# Mutating a minibinder against TsaE

The target is tRNA threonylcarbamoyladenosine biosynthesis protein TsaE from Gemmatimonadota.

Target sequence: MIRPLTQAELEAEGVALGRSLPPGTLLTFEGELGAGKTTFIKAIARGLGVAAATSPTYALVHRYRARRGPVFHLDCFRLRAPDEAADLDWEGLLGEGDAILVEWPERAGAWLPQPARRFRLHHLPDADRRGLEIV

Starting binder: MSKKERVKAIMSDPNRREYFRLLREGDVDGAVAFARRLMRQYRVNVDDALEVLSYMFYENREEAGGERGERVLDAVSRRLNQ

Here is the predicted structure of the unmutated complex.
């Protein structure tokens, strides 16, 4: 089921999800360019207690400091091929991370660990809304 | 104009040429200003703008200045997320 949400509603949803997320949870976020994936991810991170400050370096793995432990945001779009995902220390990320938020999971192929939840963001005809789907 | 159409328009040839030039020149201040203009002109938030700019860069790494361009994009992302 696709839920139509404004940006503010998507952000509120993300913050609420982050506040209730069990430690060590891996989530994935699929969808077209500009459909709201990063906005939702940042909102989830805020709910986990991540401050607004960001890493000064754009990298495959973004590490954010948070109260219960680090929050990792992986932007798999940077992968040239799924084989590069094999070089990631997935076991280490899962063992250390309070949450692992994976954007563009399809770019990681078979190397991606099984997510607790898969989200998909959709463009909708109403330009002020995007669709949120739990796959 | 739908959000999807506005996102596509960000990737138009004039925008692409200006963006890649700024990246190749190492012009962080110019690239930040450019990104802010795109956000205003196309009514997209910072997250969507950065996603589109990142997509354009990674699909065209060599033309967009390689490692130098990537460092500029990283700086833009940091500046816009303050």
């Amino acid at each position: 089921m696709i839920r139509p949400l404004t940006q503010a509603e998507l952000e509120a949803e993300g913050v609420a999800l982050g506040r209730s997320l069990p430690p060590g949870t891996l989530l994935t976020f699929e969808g077209e360019l500009g459909a709201g994936k990063t906005t939702f991810i940042k909102a989830i991170a805020r709910g986990l207690g991540v401050a607004a400050a960001t890493s000064p370096t754009y990298a495959l793995v973004h590490r954010y400091r948070a109260r219960r432990g680090p929050v990792f945001h992986l932007d798999c779009f940077r992968l040239r091929a799924p084989d590069e995902a094999a070089d990631l220390d997935w076991e280490g990320l899962l063992g250390e991370g309070d949450a692992i938020l994976v954007e563009w999971p399809e770019r990681a192929g078979a190397w991606l660990p099984q997510p607790a939840r898969r989200f998909r963001l959709h463009h909708l005809p109403d330009a002020d809304r995007r669709g949120l789907e739990i796959v | 104009m739908s959000k999807k159409e506005r996102v596509k328009a960000i990737m138009s040839d004039p925008n692409r040429r200006e963006y890649f030039r700024l990246l190749r020149e190492g012009d962080v201040d110019g690239a930040v200003a450019f990104a802010r203009r795109l956000m205003r002109q196309y009514r997209v938030n910072v997250d969507d703008a950065l996603e589109v700019l990142s997509y354009m860069f990674y699909e065209n790494r060599e033309e967009a200045g390689g490692e130098r361009g990537e460092r500029v994009l990283d700086a833009v992302s940091r500046r816009l997320n303050q």

All structures and outcomes here are computed predictions, not measurements, and real binding may differ.

## Design 1

Binder loop residue N45 hydrogen-bonds to target Q7 and T39, while binder Y58 (helix 4) and R61 (loop) hydrogen-bond to target R78. Would N45L/Y58W/R61Y disrupt binding?

Yes, predicted binding weakens, so the starting binder remains the current lead. L45 and W58 keep only packing contacts, and Y61 disengages. The lost hydrogen bonds probably matter, though no mutation can be singled out.

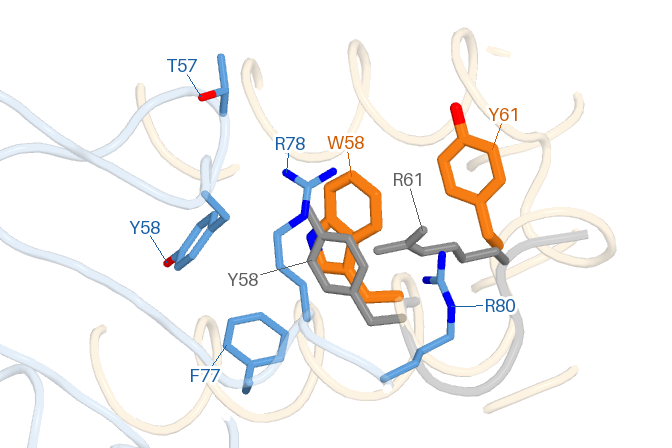
Y58W/R61Y near target F77, R78 and R80, with old side chains gray, new ones orange and target residues blue. Only one of the repeated predictions is pictured each time, with dashes for its possible hydrogen bonds; some don't hold up in repeat predictions, and the text doesn't count them.

## Design 2

Binder M11 (helix 1) rests against target L33, D47 (helix 4) bonds to target T39 and K42, and binder R78 (helix 5) grazes target S55 and P56. Briefly, what does M11H/D47Y/R78I do to binding?

It severely impairs predicted binding. The binder cannot be placed reliably, so no contacts explain the loss.

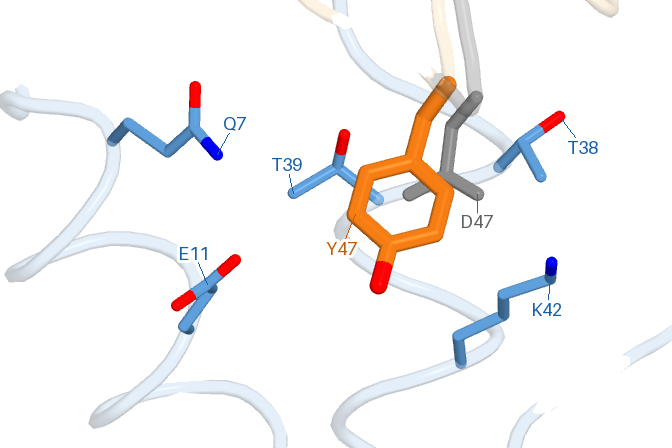
D47Y near target T38, T39 and K42.

## Design 3

Binder K3 (helix 1) hydrogen-bonds to the target's G34 backbone. On helix 5, S77 makes no lasting contact and N81 hydrogen-bonds to target K42. Would you expect K3D/S77F/N81W to help engagement?

No, it is expected to hinder engagement. D3 gains a salt bridge to target R130, F77 stays unengaged, and W81 trades its hydrogen bond for broader packing. That trade may be costly, but the cause is unresolved.

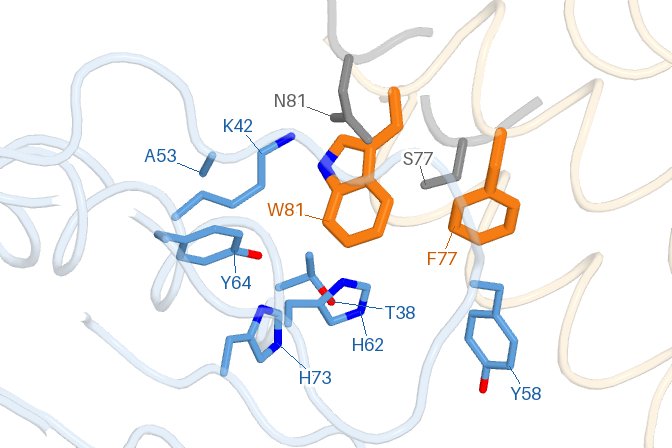
N81W/S77F with target T38, K42, H62 and H73.

## Design 4

Binder E51 (helix 4) and E70 (helix 5) form salt bridges with target K37 and R78, respectively. How does E51L/E70D compare with the current lead?

It is predicted to underperform badly, with no dependable binding arrangement. Leucine removes one charge and aspartate shortens the other's reach, so both bridges may suffer.

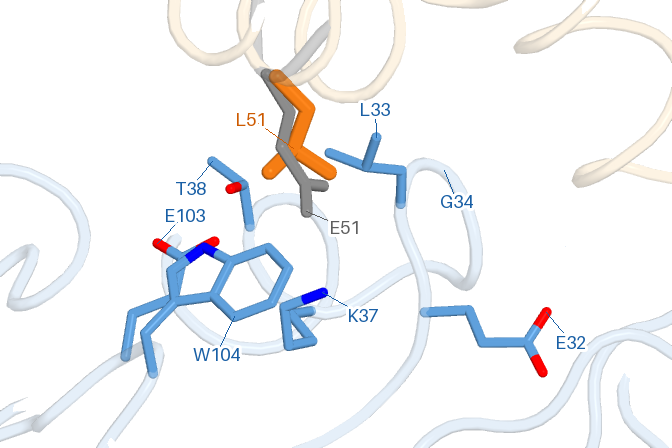
E51L, overlaid on the earlier design's pose, near target L33, K37 and E103.

## Design 5

Binder D47 touches target T38, hydrogen-bonds to T39 and forms a salt bridge with K42. How would you characterise the effect of D47T?

Strongly unfavourable: modelled binding drops sharply. Threonine hydrogen-bonds to target K42 but loses the salt bridge and the T39 bond, and binder N45 loses both its hydrogen bonds. This lone mutation suggests that the carboxylate organises a local polar network.

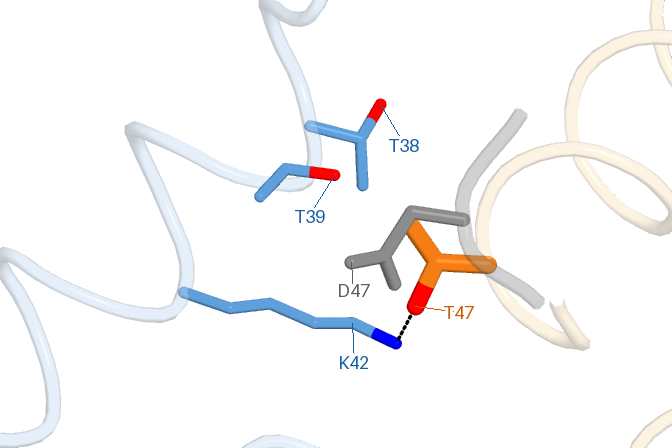
D47T beside target T38, T39 and K42.

## Design 6

Binder S2, in the opening loop, brushes target A127, and binder R78 skims target S55 and P56. Would S2I/R78V disrupt binding?

Yes, computed binding suffers. The binder shifts: I2's backbone bonds to target R130 and binder M1 reaches target Q7, while V78 sits free. Binder K3 loses target G34 and H123, which may outweigh the gains.

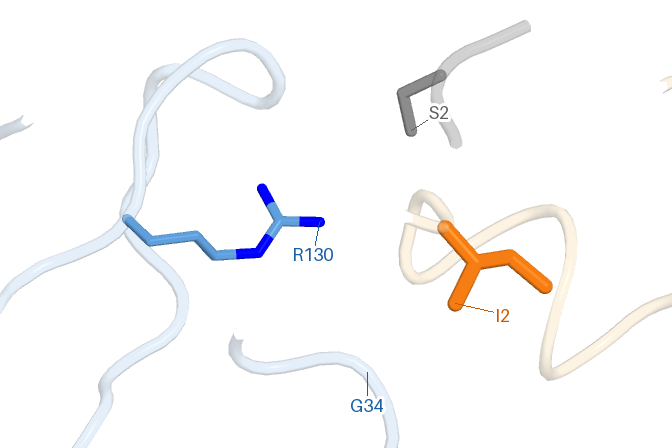
S2I near target G34 and R130, with the old binder overlaid on the new pose.

## Design 7

Binder D47 bonds to target T39 and K42, Y55 (helix 4) lies against target L33 and F77, and binder R78 is peripheral. In short, how does D47E/Y55F/R78V affect binding?

It impairs predicted binding. F55 keeps both partners and V78 remains marginal. E47 retains the salt bridge but loses the hydrogen bond to target T39, suggesting that length matters alongside charge.

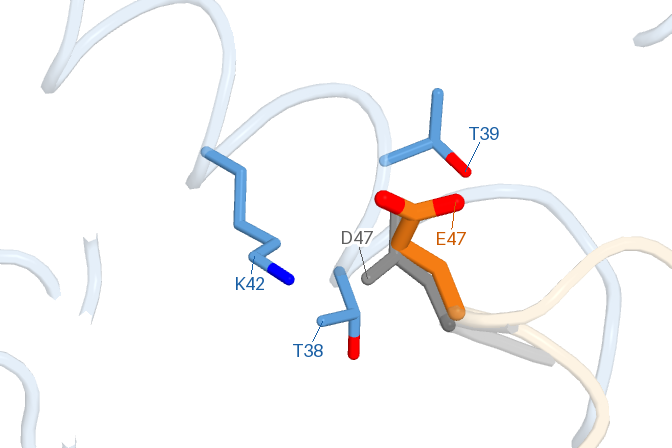
D47E beside target T38, T39 and K42.

## Design 8

Binder M11 touches target L33, and N45 bonds to target Q7 and T39. Should M11Y/N45S help the binder engage?

No, weaker engagement is predicted. Neither replacement holds a contact, and binder D47 loses its bond to target T39. Serine may be too short, and tyrosine may suit the nonpolar L33 less well.

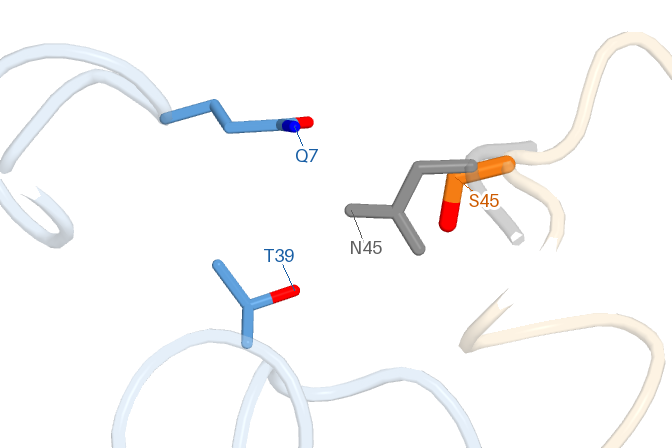
N45S with target Q7 and T39.

## Design 9

On helix 1, binder K3 bonds to target G34 and K4 forms a salt bridge with target E32; V46 (helix 4) has no regular partner. How does K3R/K4Q/V46R fare against the current lead?

It is predicted to underperform. R3 switches to the target's A127 backbone, Q4 reduces the bridge to a hydrogen bond, and R46 approaches target K42. Less attraction and more repulsion are plausible causes.

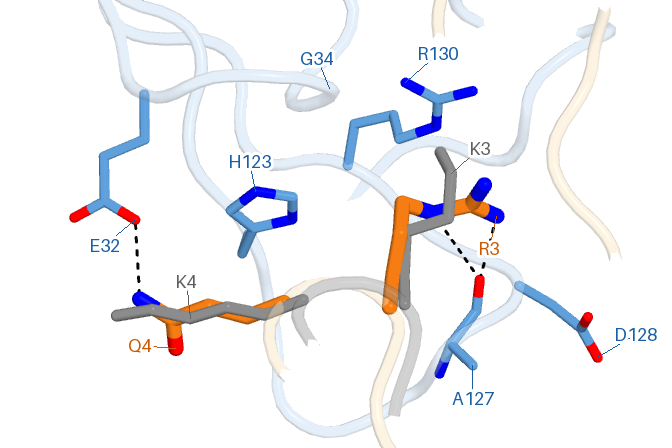
K3R/K4Q near target E32, H123, A127 and R130.

## Design 10

Binder N45 and D47 together hold target Q7, T39 and K42. What is the effect of N45S/D47R?

Very unfavourable: predicted binding falls steeply, and no reliable placement emerges. Arginine probably repels target K42, compounding the loss of asparagine.

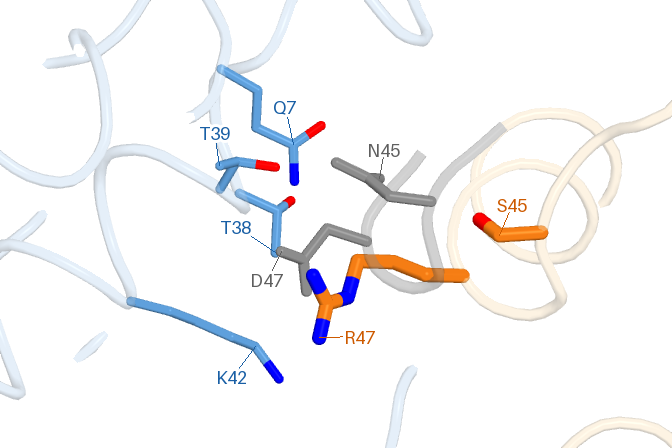
N45S/D47R with target Q7, T38, T39 and K42.

## Design 11

Binder Y55 sits against target L33 and F77. Would Y55W disrupt binding?

No, modelled binding looks undisturbed, and the current lead stays. Tryptophan touches the same residues, suggesting that this hydrophobic patch accepts different aromatic rings.

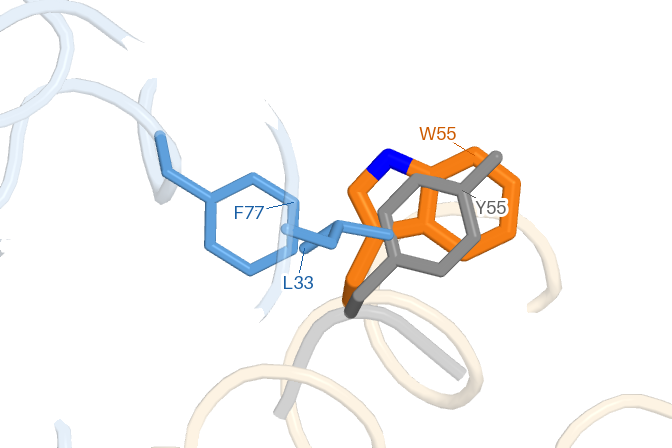
Y55W beside target L33 and F77.

## Design 12

Binder K4 pairs with target E32 and touches H123, while binder S77 has no lasting contact. Briefly, what does K4R/S77H do to binding?

It improves predicted binding and becomes the current lead. R4 keeps both contacts, and H77 gains no steady one. Binder E51 adds a bond to the target's G34 backbone, but several losing designs share that. Arginine may pair better with E32, though the contacts do not establish why this design wins.

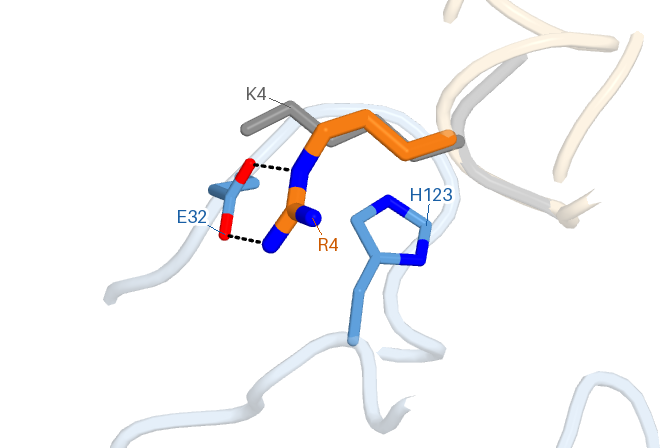
K4R beside target E32 and H123.

## Design 13

Binder K3 contacts target G34 and H123 near the positive R130. Binder P14 (helix 2) is unengaged, and binder R78 grazes target P56. Would you expect K3Q/P14E/R78V to help?

Yes, it is predicted to help, and all three mutations join the current lead. Q3 keeps lysine's contacts without its charge, binder D48 forms a salt bridge with target R130, and E14 and V78 sit free. Reduced repulsion may contribute, but no mutation is isolated, and that bridge also appears in losing designs.

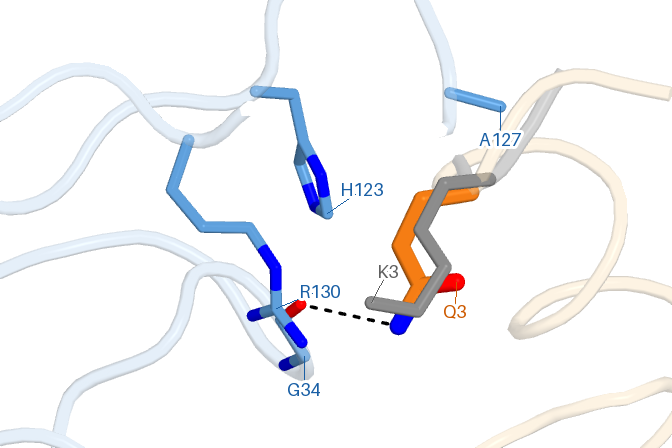
K3Q near target G34, H123 and R130.

## Design 14

Binder Q3 bonds to target G34, M11 touches target L33, and D47 holds target T39 and K42. How does Q3R/M11F/D47S compare with the current lead?

It is predicted to fall far behind. F11 still touches L33, but R3 restores positive charge beside target R130, and S47 loses the salt bridge and the T39 bond. Design 5 makes D47S a likely contributor.

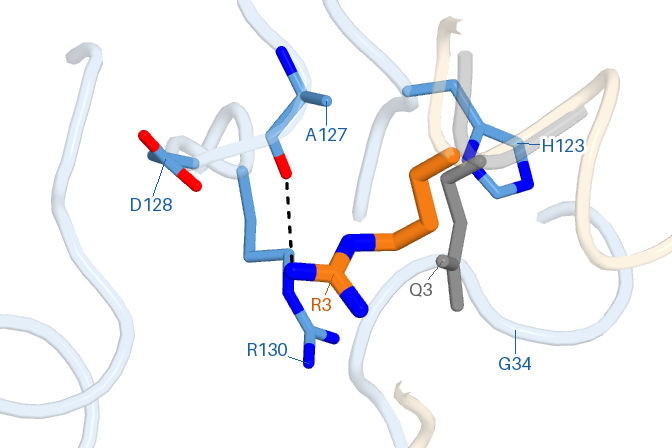
Q3R near target H123, A127 and R130.

## Design 15

In the current lead, binder H77 just brushes target R78. How would you characterise H77Q?

Neutral: computed binding is essentially unaltered, so H77 stays. Glutamine holds no contact, suggesting that this position contributes little directly.

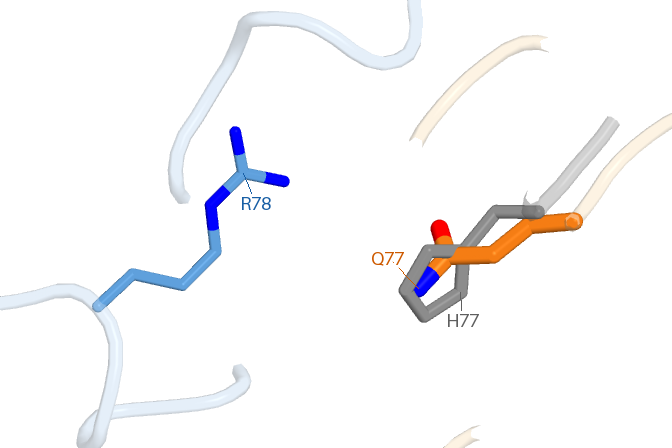
H77Q with target R78.

## Design 16

Binder Y19 (helix 2) has no consistent target contact. Would Y19H disrupt binding?

No, it enhances predicted binding and joins the current lead. H19 has no target partner either, so contacts do not explain the gain.

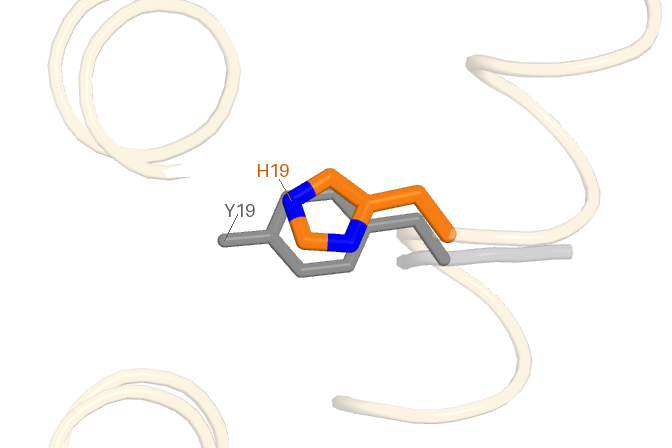
Y19H, with no target residue close enough to draw.

## What the predictions favour

Design 16 is the best overall. It carries K3Q/K4R/P14E/Y19H/S77H/R78V and is predicted to far outperform the start, with a confidently modelled interface.

Final binder: MSQRERVKAIMSDENRREHFRLLREGDVDGAVAFARRLMRQYRVNVDDALEVLSYMFYENREEAGGERGERVLDAVHVRLNQ

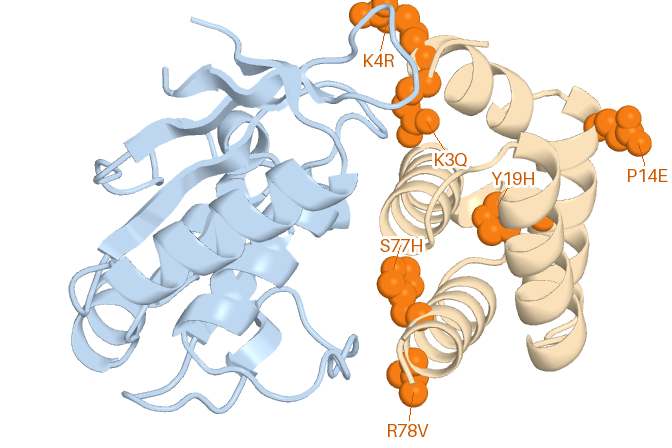
The final complex, with the target pale blue, the binder pale orange and mutated side chains as orange spheres.

The predictions most clearly favour aspartate at binder position 47, facing target T39 and K42, with asparagine at 45 alongside. Every design replacing either loses ground. Binder acids D48, E51 and E59 pair with target R130, K37 and R107, respectively, while binder E70 and D74 meet target R78.

Target L33 and F77 take nonpolar packing from binder V7, M11 and an aromatic at 55. Hydrogen-bonding side chains appear worth keeping at binder positions 58, 61 and 81. On helix 1, the favoured designs have neutral, polar glutamine at 3 and arginine at 4, facing target E32.

The predictions discourage placing positive charge near target K42 or R130, and trading hydrogen bonds or salt bridges for hydrophobic bulk.